# Designing a minibinder against a metagenomic tail protein

The target, a tail protein from metagenomes: MSYNVYMHADGSDEALPVDLFEDGGTYQIGGTDKAEFNITYNYGWFFYRFLDKDDGIRWLYRKTGAETVERLNQAVSELGINRYRDYWAPTPGNAGAALSRLLMWARQYPDGIFYGD

The starting minibinder: SNLSPEEKQEKVEEFKEMMLEMMYYAAREKAELEQMGDEEQLEEAEEIYDEMFSDEIEEFMEEVFKDFPEEYEELKEEMKEMQ

In silico complex, binder last:
């Protein structure tokens, strides 16, 4: 099970362009240059703990990048971005690295809107 | 925002699955590191597992499962079987 998080311009049904990246599961064939990110449920506790106690990572949904930047930055600062050797390991640094990618999108597109399923 | 009864049930199922996946992964990694004899990495993995059983996450689980006591007991039994 995993979170699928993406960012669109207001009124658009397409994910915004971003720098190519190869993190996560479903985007592994050559990576992706769209703001679409698959994140393991293994990190979920850290999202509830450091992003939002009620919604976890789903707190981002239907918010603009600008509305999320401060809280994303605080969560990344608490967790760090020091990745563990295994992507699937539920470590603070793995969760923080995932949130730091979303933070980059929020900064790049302050008017972009987060969505997820 | 406040959750509907259906949304509460979905959150409980999500959190149960999340906890079981974390426990399964942790147990598997410990077994592999023990077999390889990598004591430094095993110690690091054990610190991660101790974090998972802190008072903080237990209090959070109690709140999430407050209205679902049978599911909570079921989860706790399944987590014990993985240890």
């Amino acid at each position: 099970m995993s979170y699928n998080v993406y960012m669109h311009a207001d009124g658009s049904d397409e994910a915004l362009p971003v720098d190519l990246f190869e993190d996560g599961g479903t985007y592994q064939i050559g990576g992706t240059d769209k703001a679409e990110f698959n994140i393991t449920y293994n990190y979920g506790w850290f999202f509830y703990r450091f992003l939002d106690k009620d919604d976890g990572i789903r707190w981002l949904y239907r918010k603009t990048g600008a509305e999320t930047v401060e809280r994303l930055n605080q969560a990344v600062s608490e967790l760090g971005i020091n990745r563990y050797r295994d992507y699937w390991a539920p470590t603070p640094g793995n969760a923080g690295a995932a949130l730091s990618r979303l933070l980059m999108w929020a900064r790049q597109y302050p008017d972009g809107i987060f969505y997820g399923d | 925002s406040n959750l509907s009864p259906e949304e509460k049930q979905e959150k409980v199922e999500e959190f149960k699955e999340m906890m079981l996946e974390m426990m399964y992964y942790a147990a598997r990694e410990k077994a592999e590191l023990e077999q390889m004899g990598d004591e430094e990495q095993l110690e690091e993995a054990e610190e991660i597992y101790d974090e998972m059983f802190s008072d903080e996450i237990e209090e959070f689980m109690e709140e999430v499962f407050k209205d679902f006591p049978e599911e909570y007991e079921e989860l706790k039994e399944e987590m014990k079987e993985m240890q």

All structures and binding effects described here were predicted by computation, and none was measured.

## Helix 1 and its neighbours

The first candidate changed K to T at position 11, E to W at 14 and E to W at 44. Binder K11 had hydrogen-bonded to the backbone of target D54. Binder E14 had hydrogen-bonded to target Y3, leaned on Y41 and paired with R58, while binder E44 had met target Y84 and R85. The complex was predicted to form far less readily than with the template, meaning the best design so far. No reliable pose emerged. Trading acids beside arginines for bulky rings may have contributed.

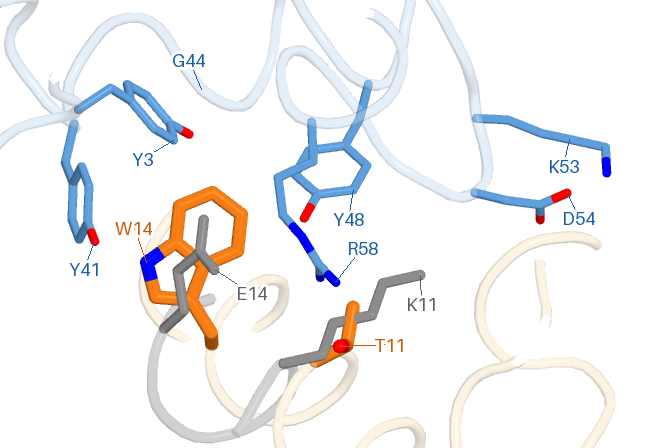
Edits E14W and K11T near target Y3, Y41, D54 and R58, with old side chains gray, new ones orange and target residues blue. Only one of the repeated predictions is pictured each time, with dashes for its possible hydrogen bonds; the text goes by what most predictions agree on, which may be fewer bonds.

The next candidate combined E to R at position 14, E to I at 21, I to S at 48 and I to Y at 57. Besides E14's contacts, binder E21 had grazed target M1, Y41 and N42; I48 had rested on target Y84, P90 and T91; and I57 on target W45. The computed call was worse. Its placement was uncertain, though an arginine facing target R58 could have caused repulsion.

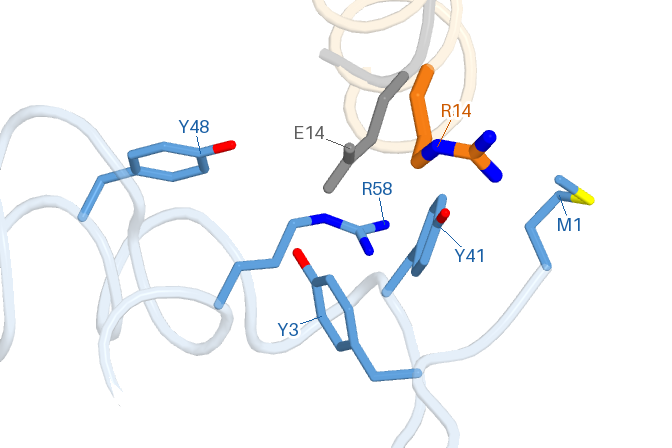
Edit E14R, overlaid on the template's pose, near target Y3, Y41 and R58.

Another candidate changed E to D at position 10, K to R at 11 and I to L at 57. Binder E10 had lacked a steady partner, K11 had reached target D54's backbone, and I57 had touched target W45. Next to the template, it was predicted to bind better, and it took over that role. Binder R11 lay against target Y48 and formed a salt bridge with D54; L57 kept the old contact and D10 made none. Arginine's flat, charged tip suits a ring beside an acid, a plausible but unisolated source of the gain.

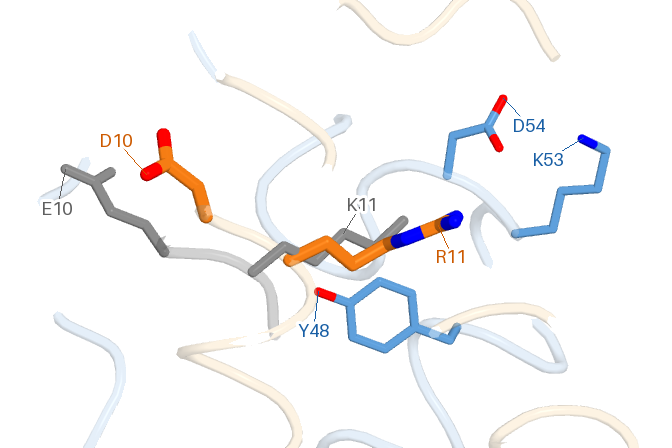
Edits K11R and E10D near target Y48, K53 and D54.

Then came E to Q at position 14, E to Y at 21 and I to T at 48. Binder E14 had by now engaged target Y48 as well as Y3, Y41 and R58; E21 had hydrogen-bonded to target M1's backbone; and I48 had covered target Y84, P90 and T91. Predicted affinity fell. Binder Q14 kept the hydrogen bonds but lost the salt bridge, Y21 moved to target N42, and T48 reached only target T91. Lost charge pairing and thinner packing probably both mattered.

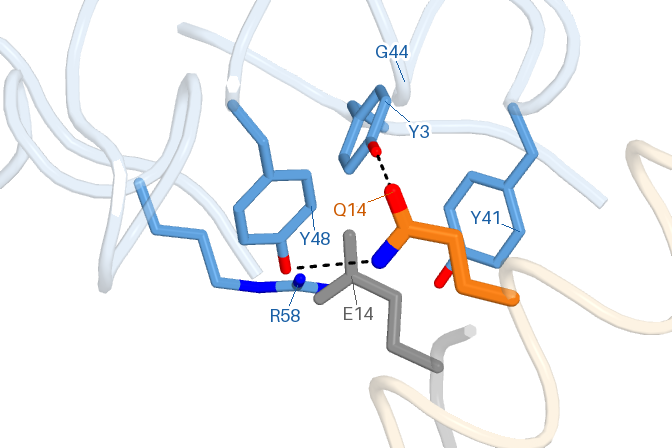
Edit E14Q among target Y3, Y41, Y48 and R58.

The following candidate changed L to F at position 3, E to V at 14, Y to K at 25 and L to T at 57. Binder L3, Y25 and L57 had touched target D54, W88 and W45 respectively, and E14 its tyrosines and arginine. The variant was modelled to associate far less readily than the template, with no trustworthy pose. Valine cannot make side-chain hydrogen bonds, and both it and threonine suit helices poorly, which may have contributed.

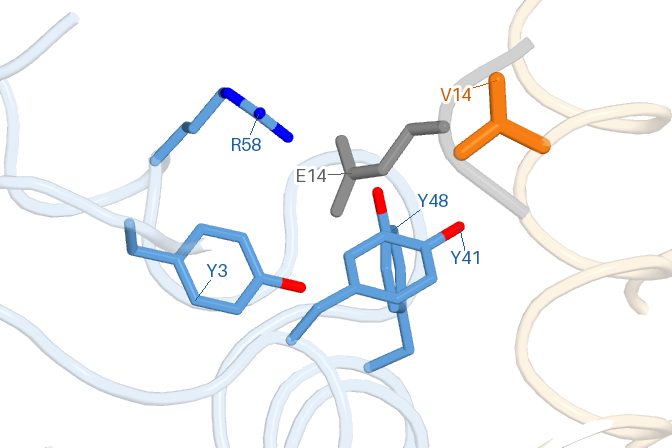
Edit E14V beside target Y3, Y41, Y48 and R58.

Next were E to Y at position 14, Y to L at 25, Q to Y at 41 and E to D at 44. Binder E14 and Y25 had sat as before, Q41 had hydrogen-bonded to target R85, and E44 had formed a salt bridge with it. Versus the template, this was predicted to be the weaker binder. Binder Y14 hydrogen-bonded to target Y3 and the Y41 backbone but left R58, while L25 and Y41 still touched target W88 and R85. Binder D44 lost its partner, perhaps because aspartate was too short.

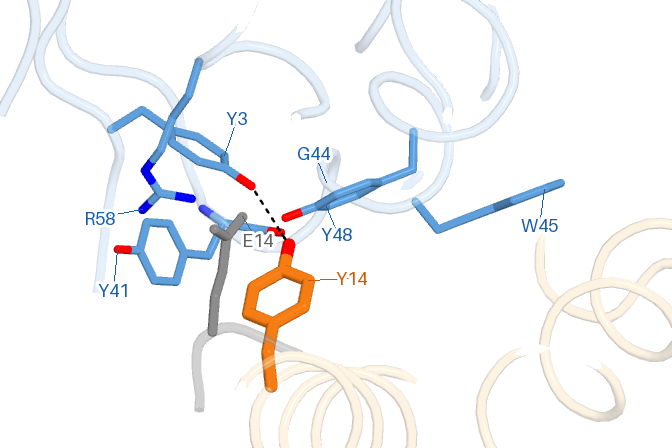
Edit E14Y near target Y3, Y41, Y48 and R58.

## Around the target's N42, W45 and P90

One candidate changed Y to H at position 25, I to E at 48, L to F at 57 and F to E at 60. Binder Y25 had touched target W88, I48 the patch around target P90, and L57 and F60 target W45, with F60 also reaching Y48. The complex was predicted to form about as readily, so the template stayed. The pose shifted: binder H25 took over target Y84, P90 and T91 from the disengaged E48. Binder F57 stayed on target W45, and E60 only brushed K53. Rearrangement may have offset the lost nonpolar contacts.

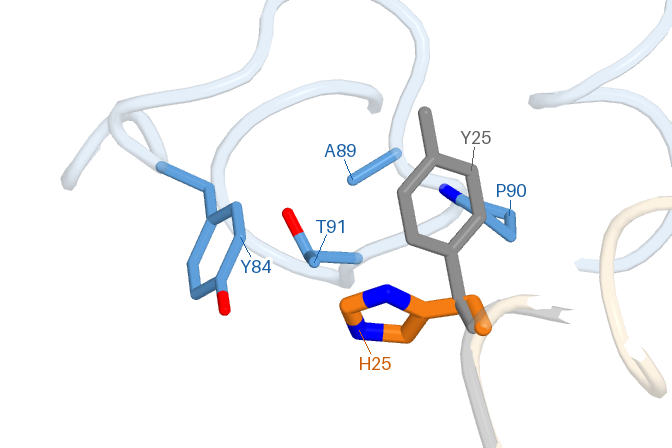
Edit Y25H near target Y84, P90 and T91, with the old binder overlaid on the new pose.

A single edit followed, E to S at position 21, where glutamate had touched target M1 and hydrogen-bonded to its backbone. The computed call was better, making this candidate the template. Binder S21 hydrogen-bonded to target N42 and binder E17 settled against target M1, although binder R11 lost its salt bridge. A small hydroxyl probably fitted this spot better than a long acid.

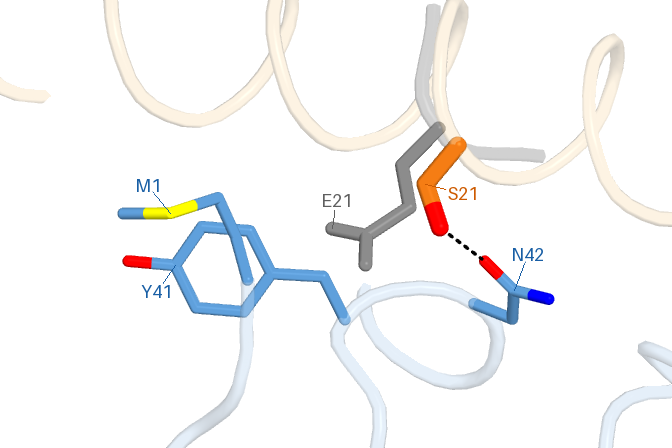
Edit E21S beside target M1, Y41 and N42.

The next candidate paired L to D at position 3 with E to I at 56. Binder L3 had leaned on target D54; E56 had lain against target W45 and R49, forming a salt bridge with the latter. Next to the template, it was predicted to bind far worse. Binder I56 kept the packing without the charge pairing, and D3 had no steady contact. The lost bridge, repulsion from target D54, or both could explain the drop.

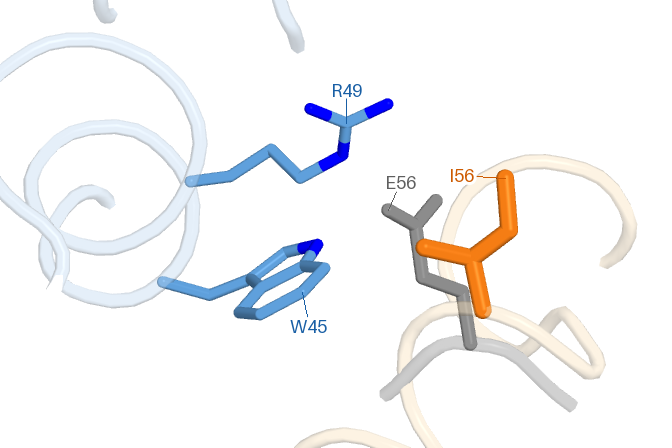
Edit E56I beside target W45 and R49.

Then I was changed to M at position 48 alone, where isoleucine had touched target Y84 and T91. Affinity was predicted to decrease. Methionine reached the same partners, but binder M18 and M22 lost target Y41 and N42 respectively. Perhaps the stiffer, branched isoleucine had better supported the neighbouring helix.

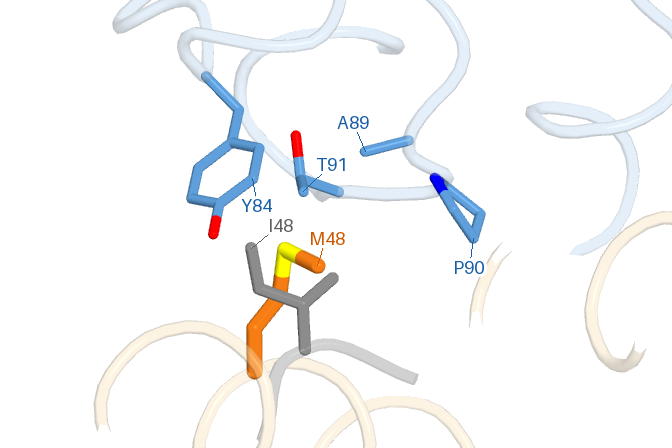
Edit I48M near target Y84, P90 and T91.

## The target's tyrosine cluster and R85

Another candidate changed S to Q at position 1, E to Y at 14, M to I at 18 and R to M at 28. Binder S1 and R28 had just skimmed target D54 and W88. Binder E14 had held target Y3, Y41, Y48 and R58, and M18 had covered target Y41, G44 and W45. The variant was modelled to associate about as readily as the template and was not kept. Binder Y14 lay against target Y3, Y41 and R58, I18 shifted toward target Y3 and Y48, and Q1 and M28 found no steady partners. Binder D10 now paired with target R58, possibly compensating for the missing glutamate.

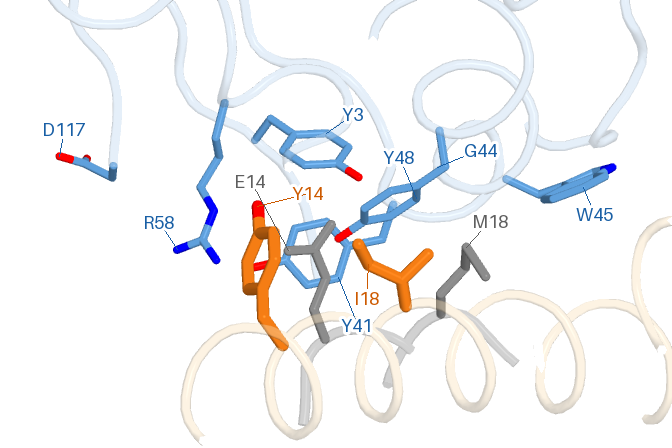
Edits E14Y and M18I near target Y3, Y41, G44, Y48 and R58.

Next came E to I at position 14, Y to L at 25, E to Y at 44 and F to I at 60. Binder E14 had occupied its usual site, Y25 had touched target W88, E44 target Y84 and R85, and F60 target W45 and Y48. Versus the template, this was expected to be a far weaker binder. No dependable pose was found, but removing charged and aromatic anchors together was probably costly.

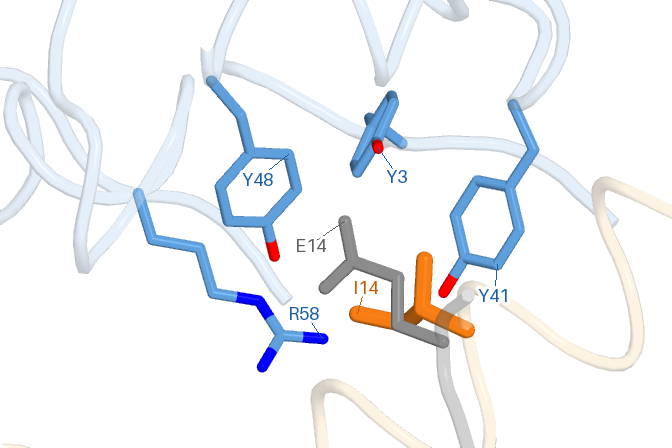
Edit E14I, overlaid on the template's pose, near target Y3, Y41, Y48 and R58.

The following candidate changed E to H at position 14 and Q to G at 41. Binder E14 had linked the target's tyrosines and R58, and Q41 had hydrogen-bonded to target R85. The complex was predicted to form more readily, giving a new template. Binder H14 hydrogen-bonded to target Y3 and R58 and nestled against them, Y41 and Y48, while G41 hardly reached target R85. Binder D10 and R11 formed salt bridges with target R58 and D54. A compact polar ring probably suited this site, though neither edit was tested alone.

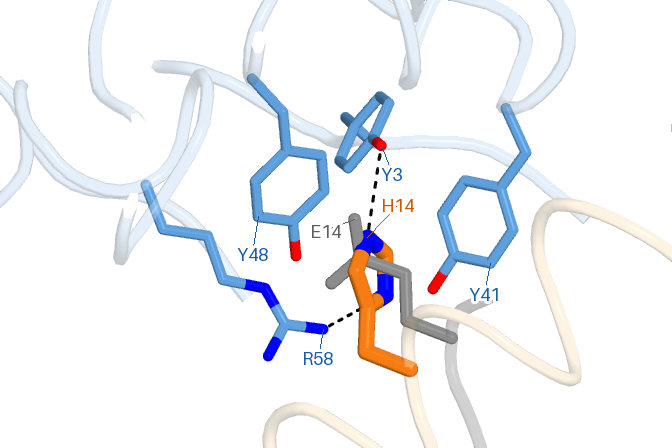
Edit E14H among target Y3, Y41, Y48 and R58.

## The rim and the packing beside it

One candidate changed V to A at position 12, Y to R at 24, E to K at 29 and S to G at 54. Of these binder residues, only E29 had steadily approached the target, lying near the like-charged D86. The computed call was better, and this became the template. Binder K29 only grazed target D86 and the others stayed clear, while binder R11 gained a hydrogen bond to target K53's backbone. Relief of repulsion was a plausible reason, though not isolated.

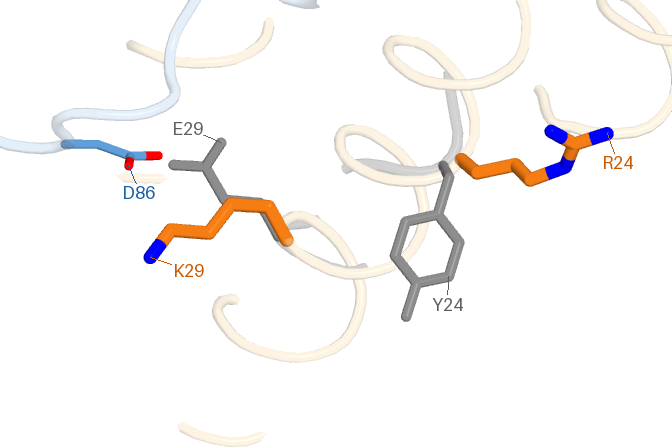
Edits E29K and Y24R, with target D86.

Then M was changed to L at position 52, which had rested on target W45 and P90. Next to the template, this candidate was predicted to bind about equally well and was not kept. Leucine preserved those contacts and added target F46, suggesting that either nonpolar side chain sufficed.

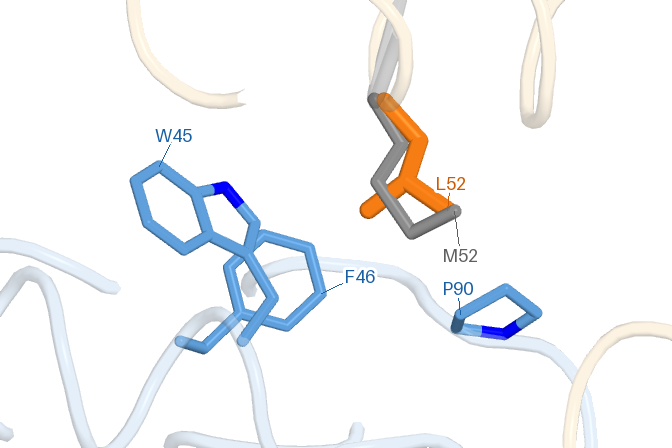
Edit M52L beside target W45, F46 and P90.

Another candidate changed E to K at position 62, which had no steady target partner. Predicted affinity stayed about the same, and so did the template. Lysine made no steady contact either, probably why the charge reversal mattered little.

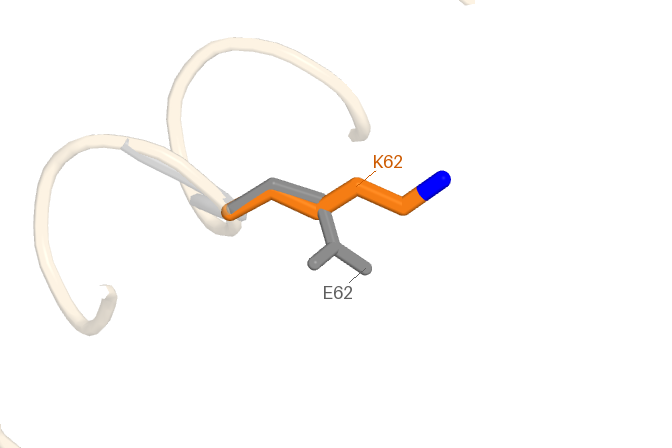
Edit E62K, with no target residue close enough to draw.

## What the target wants

The best design carried E10D, K11R, V12A, E14H, E21S, Y24R, E29K, Q41G, S54G and I57L. It was predicted to bind far better than the start, with a confidently modelled interface.

Its sequence: SNLSPEEKQDRAEHFKEMMLSMMRYAARKKAELEQMGDEEGLEEAEEIYDEMFGDELEEFMEEVFKDFPEEYEELKEEMKEMQ

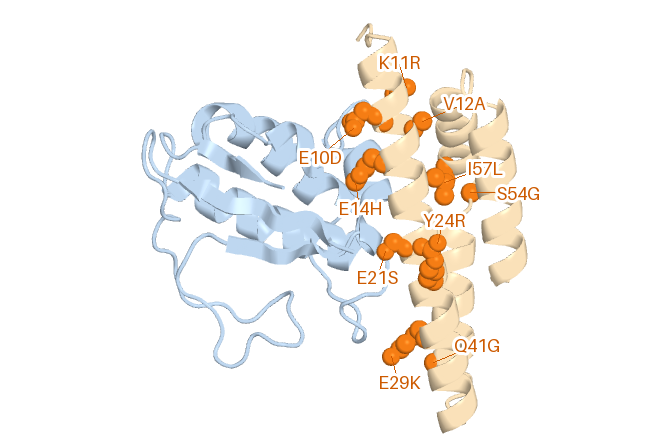
The final complex, with the target pale blue, the binder pale orange and side chains differing from the start as orange spheres.

The predictions favored a nonpolar centre: binder F15, M18, M52, L57 and F60 over the target surface around W45 and Y48, isoleucine rather than methionine at 48 by target Y84, P90 and T91, and Y25 by target W88. They favored a compact polar ring at binder position 14 and a small hydroxyl at 21. Around these, they favored complementary charges, with binder D10, R11, E44 and E56 facing target R58, D54, R85 and R49 respectively.

The predictions argued against arginine, tryptophan or branched nonpolar residues at binder position 14, removing or shortening the glutamates at 44 and 56, and placing acids near target D54 or D86. Those warnings remained tentative, because each came from edits made in combination.